Designing a minibinder for an exposed strand and a proline-rich loop

A binding site built around an exposed beta strand poses a particular chemical problem. Its backbone offers hydrogen bonds, but water already satisfies them, so a partner gains little unless it also fits the surrounding side chains. On our target, the DUF1826 domain-containing protein from Acidisoma cellulosilyticum, those surroundings include a loop with adjacent prolines and a helix bearing charged residues. A 63-residue minibinder has to meet all of these while keeping its own fold.

Target sequence: MPSVLDRIHSSDTGLAIWRRFTRLNLLVSASTLLTRPPFTLTIADAPEMAARRLCHDLLLFHWALYADFRRLATRFSTLAASPVVRMRLEHVTDDSCGKFHVDAVGLRLLCTYVGPGTEWVDPGGKIRRMTTMEVAVFKGSAFPGAGPRVLHRSPPLSTGTLVGQSRLVLCIDAVP

Starting binder sequence: MVVIIEYIEEDGKEKLRVIYDGVEWEFEITEPPTIYITKKGWLRIRLTPNRSIDIKLKGVELD

Here is the predicted structure of the unmutated complex.
């Protein structure tokens, strides 16, 4: 349930995860974007307009993908109390953020539609990896308060067991 | 490999068409875009302060 993301506002929580399963039509639609060269498309606007423009700029005519972008953007706008969101969609083939880090923002939403998910460090120091389609909200360094922050990174794609894989990643931030 | 960038006017709307590696993008534009190559060798098109696309160019690698 997407309401599980509300846990991010608890003072003892640095990461909230909405576990959801891949839907075939969503996966198929998102996979078509991996035939393009690697790209990063960034749009900041009110959540519904940002989602609409994102799809128009990609010439995506699939309702399921638009509906999901809109759903996540709208949910994030509520979570961050921000009427403007910055949506970034990336086709990733190499590691641009291969080091574990905390983002320099208040909140960040991440969802990997195709390919291996974001890696994060659990309280015991173990590296975990999100499943495709799971939605994560991370507290960044700019979020008020001294509570926990969770280190995360893009999974390595140039070495190891994931060599040759690509990712389609949606990132949503609040615009200050 | 060649990047084609075209300004198009259709039905009273200005658009920017970008063709690279057999793939076409088309952006409705409301102001002149800024187009340049980033330090990492990517094609960046800044459509507005709030809207941009970066496209990785094959064979261009920077330190």
């Amino acid at each position: 349930m997407p309401s599980v993301l509300d846990r991010i506002h608890s003072s003892d929580t640095g990461l909230a995860i909405w576990r959801r399963f891949t839907r075939l039509n969503l996966l198929v639609s998102a996979s078509t974007l991996l035939t393009r060269p690697p790209f990063t498309l960034t749009i900041a606007d009110a959540p519904e307009m940002a989602a609409r423009r994102l799809c128009h700029d990609l010439l995506l005519f699939h309702w399921a993908l638009y509906a999901d972008f809109r759903r996540l953007a709208t949910r994030f706008s509520t979570l961050a109390a921000s009427p403007v969101v910055r949506m970034r969609l990336e086709h990733v083939t190499d590691d641009s953020c291969g080091k574990f880090h905390v983002d320099a923002v208040g909140l960040r939403l991440l969802c990997t539609y195709v390919g291996p998910g974001t890696e994060w460090v659990d309280p015991g120091g173990k590296i975990r990896r999100m499943t495709t389609m799971e939605v994560a909200v991370f507290k960044g360094s700019a979020f008020p308060g001294a509570g926990p922050r969770v280190l995360h990174r893009s999974p390595p794609l140039s070495t190891g067991t994931l060599v040759g894989q690509s990712r389609l990643v949606l990132c949503i931030d609040a615009v200050p | 490999m060649v990047v084609i960038i075209e300004y198009i006017e259709e039905d009273g709307k200005e658009k920017l068409r970008v063709i690279y590696d057999g793939v076409e993008w088309e952006f409705e534009i409301t102001e002149p875009p800024t187009i340049y190559i980033t330090k990492k060798g990517w094609l960046r098109i800044r459509l507005t302060p709030n809207r941009s696309i970066d496209i990785k160019l094959k064979g261009v690698e920077l330190d």

All structures and binding effects described here are computed predictions, not measurements.

In the starting model, the binder's N50, S52, D54 and K56, in and just before its sixth strand, form backbone hydrogen bonds with target A44, T42, T40 and P38, respectively. Between them, binder R51 makes a salt bridge with target D57, though it lies near the like-charged target R53, and binder I53 rests on target F39 and L41. Binder Y20, V23 and W25 cover the target's R36 and P37, binder W42 lies against target P38 and F39, and binder F27 meets target D57. Each round mutates the best binder so far, which we call the baseline.

Round 1 tries R46I, which by prediction may render the binder more potent at binding the target than the baseline. Position 46, on the binder's fifth strand, has no lasting contact with the target as either residue. Elsewhere, binder R51 gains contact with target I43, and binder I53 loses contact with target F39. Isoleucine favors strand conformations, so an indirect effect through the binder's sheet is a reasonable inference. R46I is carried forward.

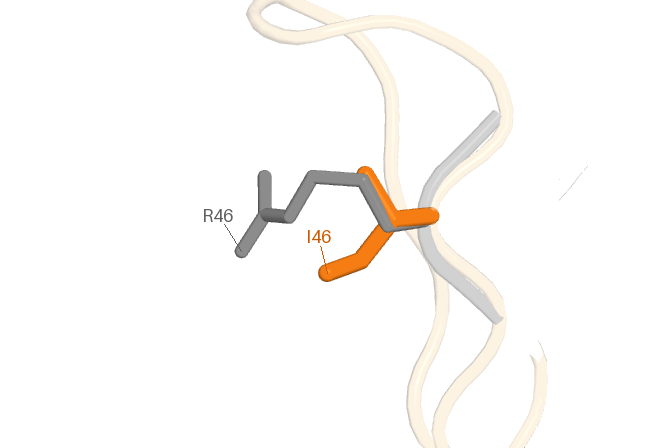
R46I is shown with the old side chain gray and the new one orange; target residues, blue in these close-ups, are too distant to appear here. Throughout, dashed lines are the polar contacts of just the one model drawn; a bond that most other predictions lack is treated as absent in the text.

In round 2, if F27H is made, predicted binding is likely to be far poorer. The phenylalanine, on the binder's third strand, lies against target D57, whereas the histidine variant cannot be placed reliably on the target. Histidine might look a natural partner for aspartate, but the result suggests that this spot prefers a larger, nonpolar ring. F27 stays.

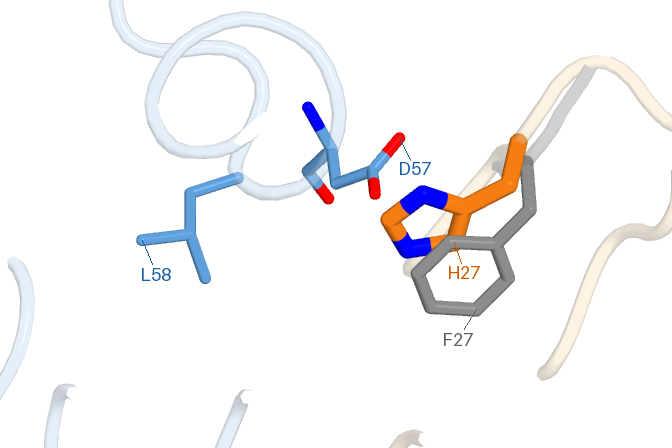
F27H is shown near target D57 and L58, with the variant laid onto the earlier design's pose.

Round 3 tests I55V. Provided it is present, the binder's hold on the target is expected to loosen. In the baseline, I55 on the sixth strand touches the ring of target P37, and with valine the model finds no dependable binding arrangement. Valine is also branched and suits a strand, but it is one carbon smaller and may cover the proline less well. We keep isoleucine.

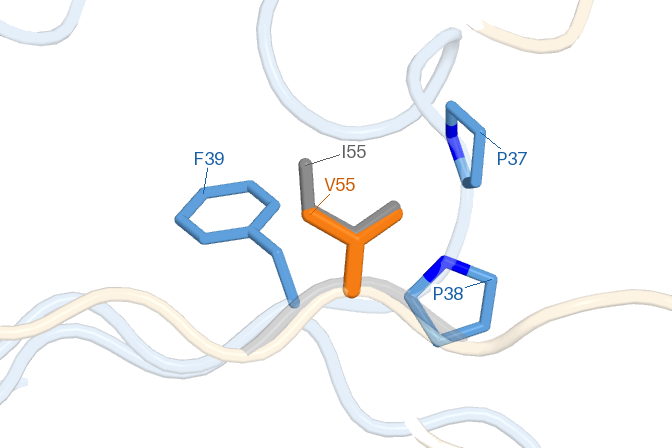
I55V is shown with target P37, P38 and F39.

Round 4 combines Y36T, W42Y and T48D, and it would seem that they leave predicted affinity far lower. Of these binder residues, only W42 on the fifth strand steadily touches the target, at P38 and F39. The variant has no trustworthy bound structure. A smaller ring may cover that patch poorly, or the other mutations may unsettle the fourth and fifth strands, but the causes cannot be separated. All are discarded.

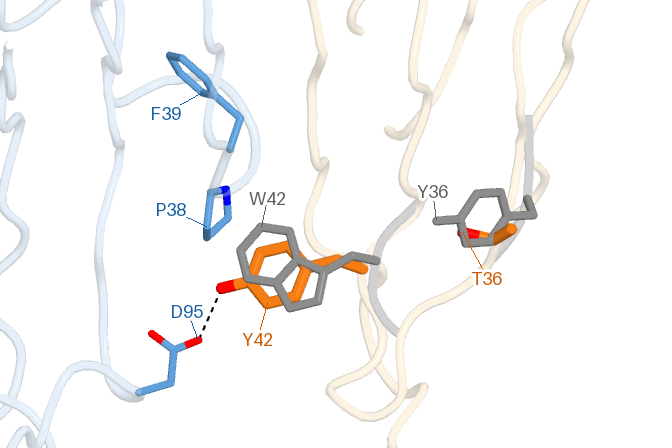
W42Y and Y36T are shown with target P38, F39 and D95.

Computed for L47F in round 5: tighter binding to the target. Neither leucine nor phenylalanine at this fifth-strand position keeps a contact with the target, so the contacts do not explain the gain. The larger side chain could fill space within the binder. L47F joins R46I in the baseline.

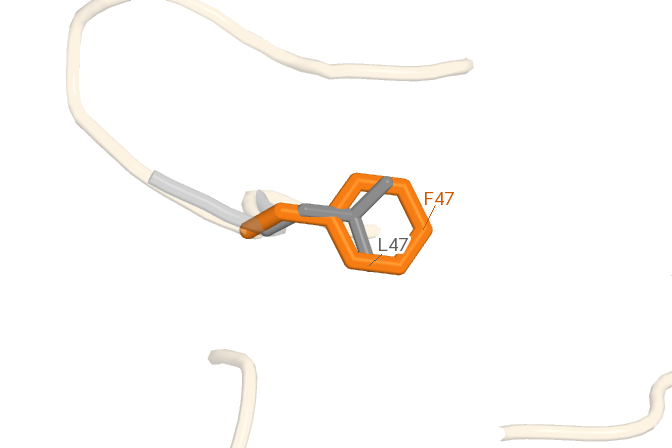
L47F is shown with no target residue near enough to draw.

Round 6 brings Y20H, E24V and W42F, which may leave the binder about as potent as the baseline in modelled binding. On the binder's second strand, histidine gives up the contact that Y20 has with target P37. Binder E24 only grazes target R36 and L59, and valine grazes R36 alone. Phenylalanine at 42 merely brushes target P38, where tryptophan covers both P38 and F39. These aromatic contacts appear to have some latitude, unless gains and losses cancel. The baseline is unchanged.

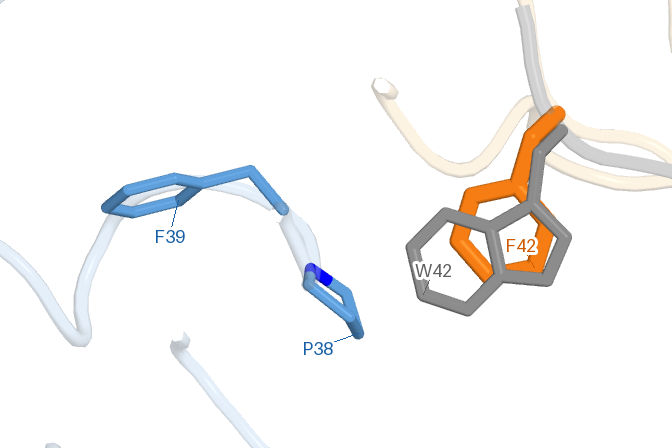
W42F is shown with target P38 and F39.

If P49E is made, as in round 7, computed binding is likely to be comparable. This residue sits in the binder loop leading into the sixth strand and holds no contact with the target before or after. The loop apparently accepts a flexible, charged residue in place of a rigid one. The mutation is not adopted.

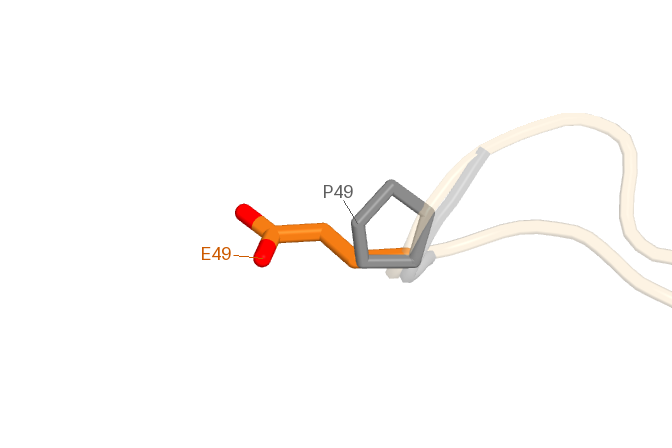
P49E is shown with no target residue within drawing range.

Round 8 makes F27H, W42L and K56Y, and with these present the binder's predicted hold loosens greatly. In the baseline, F27 meets target D57, W42 covers target P38 and F39, and K56 leans on target P38 while hydrogen bonding to its backbone. No reliable complex emerges for the variant. F27H is very damaging alone and could account for this, so we learn little about its companions. None is kept.

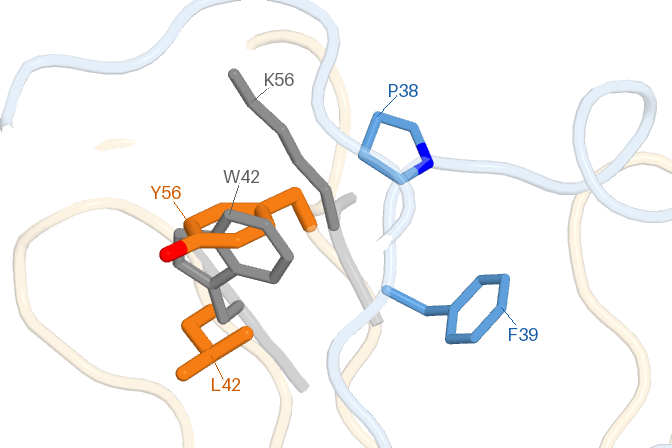
K56Y and W42L are shown near target P38 and F39, with the variant superimposed on the earlier design's pose.

In round 9, it would seem that F27W leaves computed affinity lower. Tryptophan still lies against target D57 and even adds a hydrogen bond to its backbone, but binder I55 loses contact with target P37. The bulkier ring may shift the binder enough to spoil the fit at the proline loop. A new hydrogen bond must always be weighed against what it displaces. Phenylalanine remains.

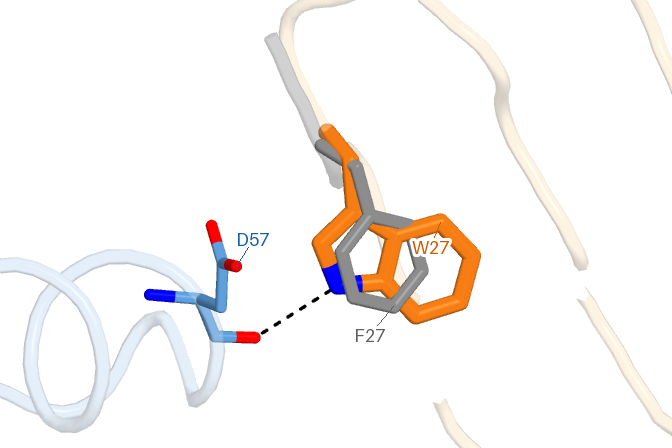
F27W is shown with target D57.

Computed for Y20L, I55W and K56L in round 10: much weaker binding. All three original residues meet the target's prolines, binder Y20 and I55 at P37 and binder K56 at P38, and the variant cannot be positioned with confidence. Tryptophan may be too large where valine seemed too small, although the other mutations could also be responsible. The baseline stands.

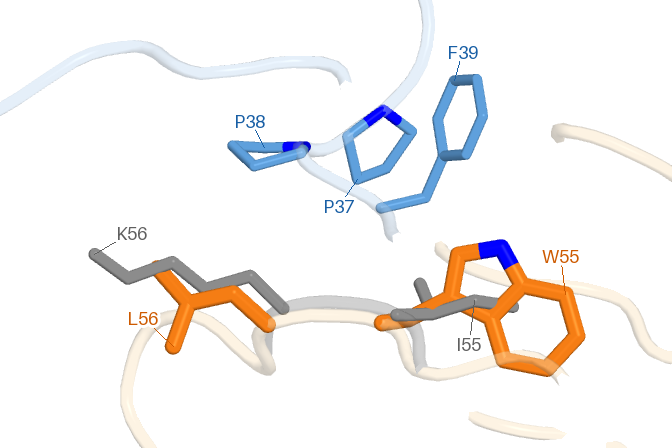
K56L and I55W are shown with target P37, P38 and F39.

Round 11 introduces E26I, T34D and D63N, which by prediction may render the binder far more potent than the baseline. Position 26, on the third strand, only skims target D57 and L59 as either residue. Binder positions 34, on the fourth strand, and 63, at the chain's end, have no persistent target contact before or after. Isoleucine removes a negative charge near target D57 and offers a nonpolar neighbor to target L59, which is plausible chemistry, but no single mutation can be credited. All three enter the baseline.

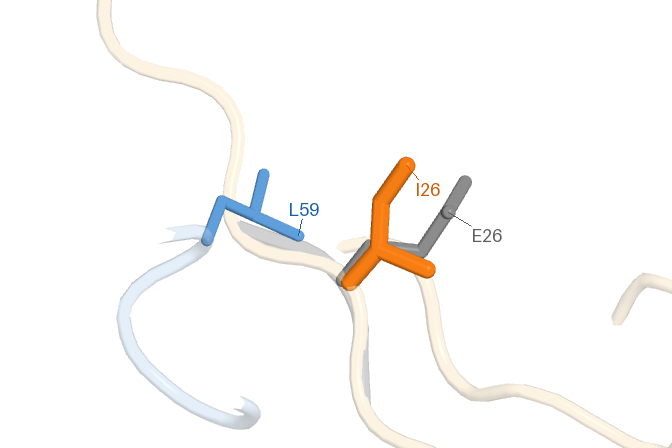
E26I is shown with target L59.

If V23Q, E24F and R51K are made, as in round 12, predicted binding is likely to be far poorer. Glutamine keeps the valine's contacts with target R36 and P37, and lysine keeps the arginine's contact with target I43 and its salt bridge to target D57. Where binder E24 is only in glancing contact, F24 gains a backbone hydrogen bond to target R36 and rests on target L59. Meanwhile, binder E28 loses its contact with target H56. These contacts hardly explain so large a decline, though placing a polar amide against proline could be costly. The set is dropped.

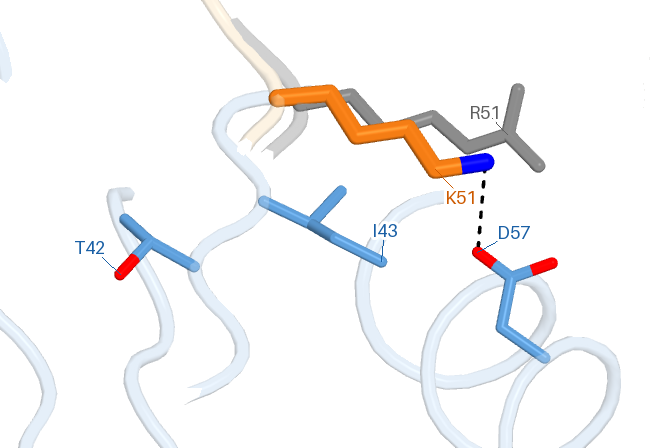
R51K is shown with target T42, I43 and D57.

Round 13 tests E28G. Provided it is present, the binder's grip is expected to stay about the same. Glycine removes the third-strand side chain that touches target H56 and makes no steady contact of its own. That interaction therefore looks dispensable, and its loss is an unlikely explanation for round 12. The baseline retains E28.

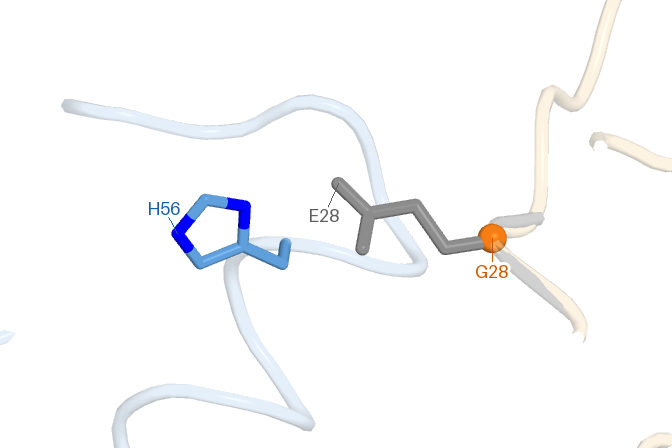
E28G is shown with target H56.

In round 14, it would seem that E10Q leaves modelled affinity about where it was. Neither the acid nor the amide engages the target from this position on the binder's first strand, so the charge appears to matter little. E10 is retained.

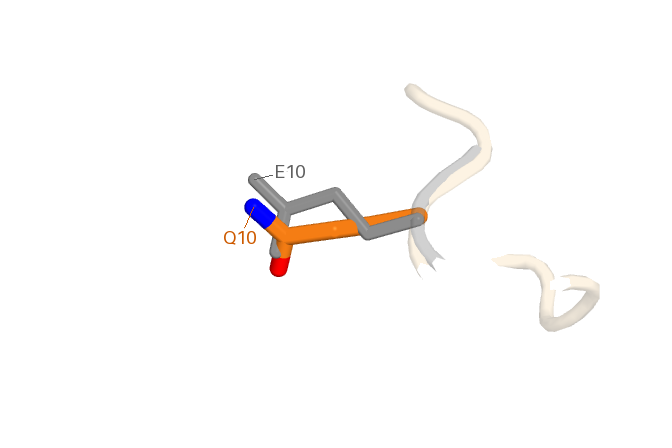
E10Q is shown with no target residue close enough to include.

Computed for V3L, E10Q and D34T in round 15: much weaker binding. None of these positions has a stable target contact in either design, so the contacts offer no explanation. Since E10Q is neutral alone, suspicion falls on V3L near the binder's amino terminus, on D34T, which reverses a mutation from round 11, or on the combination. An effect on the binder's fold is possible. We keep the baseline.

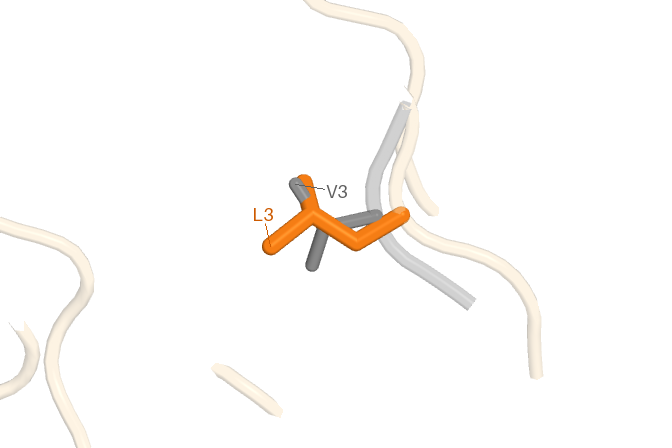
V3L is shown with no target residue near enough to appear.

Round 16 makes V23D, R51S and D54Y, which may render the binder far less potent in predicted binding. In the baseline, V23 sits against target R36 and P37, R51 touches target I43 and pairs with target D57, and D54 hydrogen bonds through its backbone to target T40. The variant yields no credible bound arrangement. Aspartate would put a charge beside the proline, and serine cannot form the salt bridge, but the share of each mutation is unknown. None is carried forward.

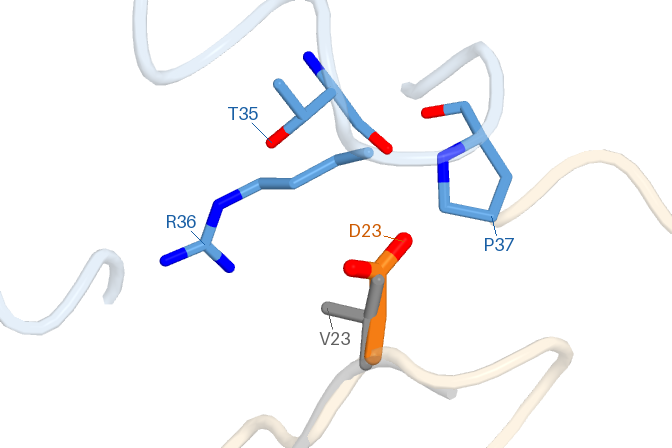
V23D is shown near target T35, R36 and P37, with the variant laid onto the earlier design's pose.

The best design overall is the one from round 11. It carries E26I, T34D, R46I, L47F and D63N, has a confidently modelled interface, and is predicted to bind far better than the starting binder.

Final binder sequence: MVVIIEYIEEDGKEKLRVIYDGVEWIFEITEPPDIYITKKGWLRIIFTPNRSIDIKLKGVELN

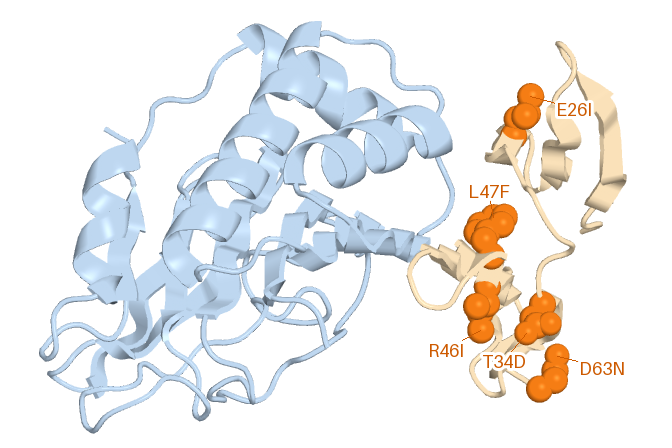
The whole final complex is shown with the target pale blue, the binder pale orange and the side chains that differ from the start as orange spheres.

For this target, the predictions favor a binder that pairs its backbone, through positions 50, 52, 54 and 56, with the target stretch from P38 to A44. Along that strand, the favored design has arginine at 51 reaching target D57, isoleucine at 53 on target L41, and isoleucine rather than valine at 55 on target P37. Phenylalanine at binder position 27 is preferred to both histidine and tryptophan. Binder Y20, V23, W25 and W42 supply nonpolar and aromatic cover for target R36 through F39, with some apparent freedom at 20 and 42, while binder positions 10, 28 and 49 each tolerate the substitution tried.

The predicted gains come from positions with little or no direct contact: hydrophobic residues at binder positions 46 and 47, and I26, D34 and N63 as a group. The predictions argue against resizing the ring at 27 or shortening the side chain at 55. Less certainly, because these were tried only in combinations, they also argue against polar residues at 23, replacing R51, a bulky ring at 55, and V3L together with D34T.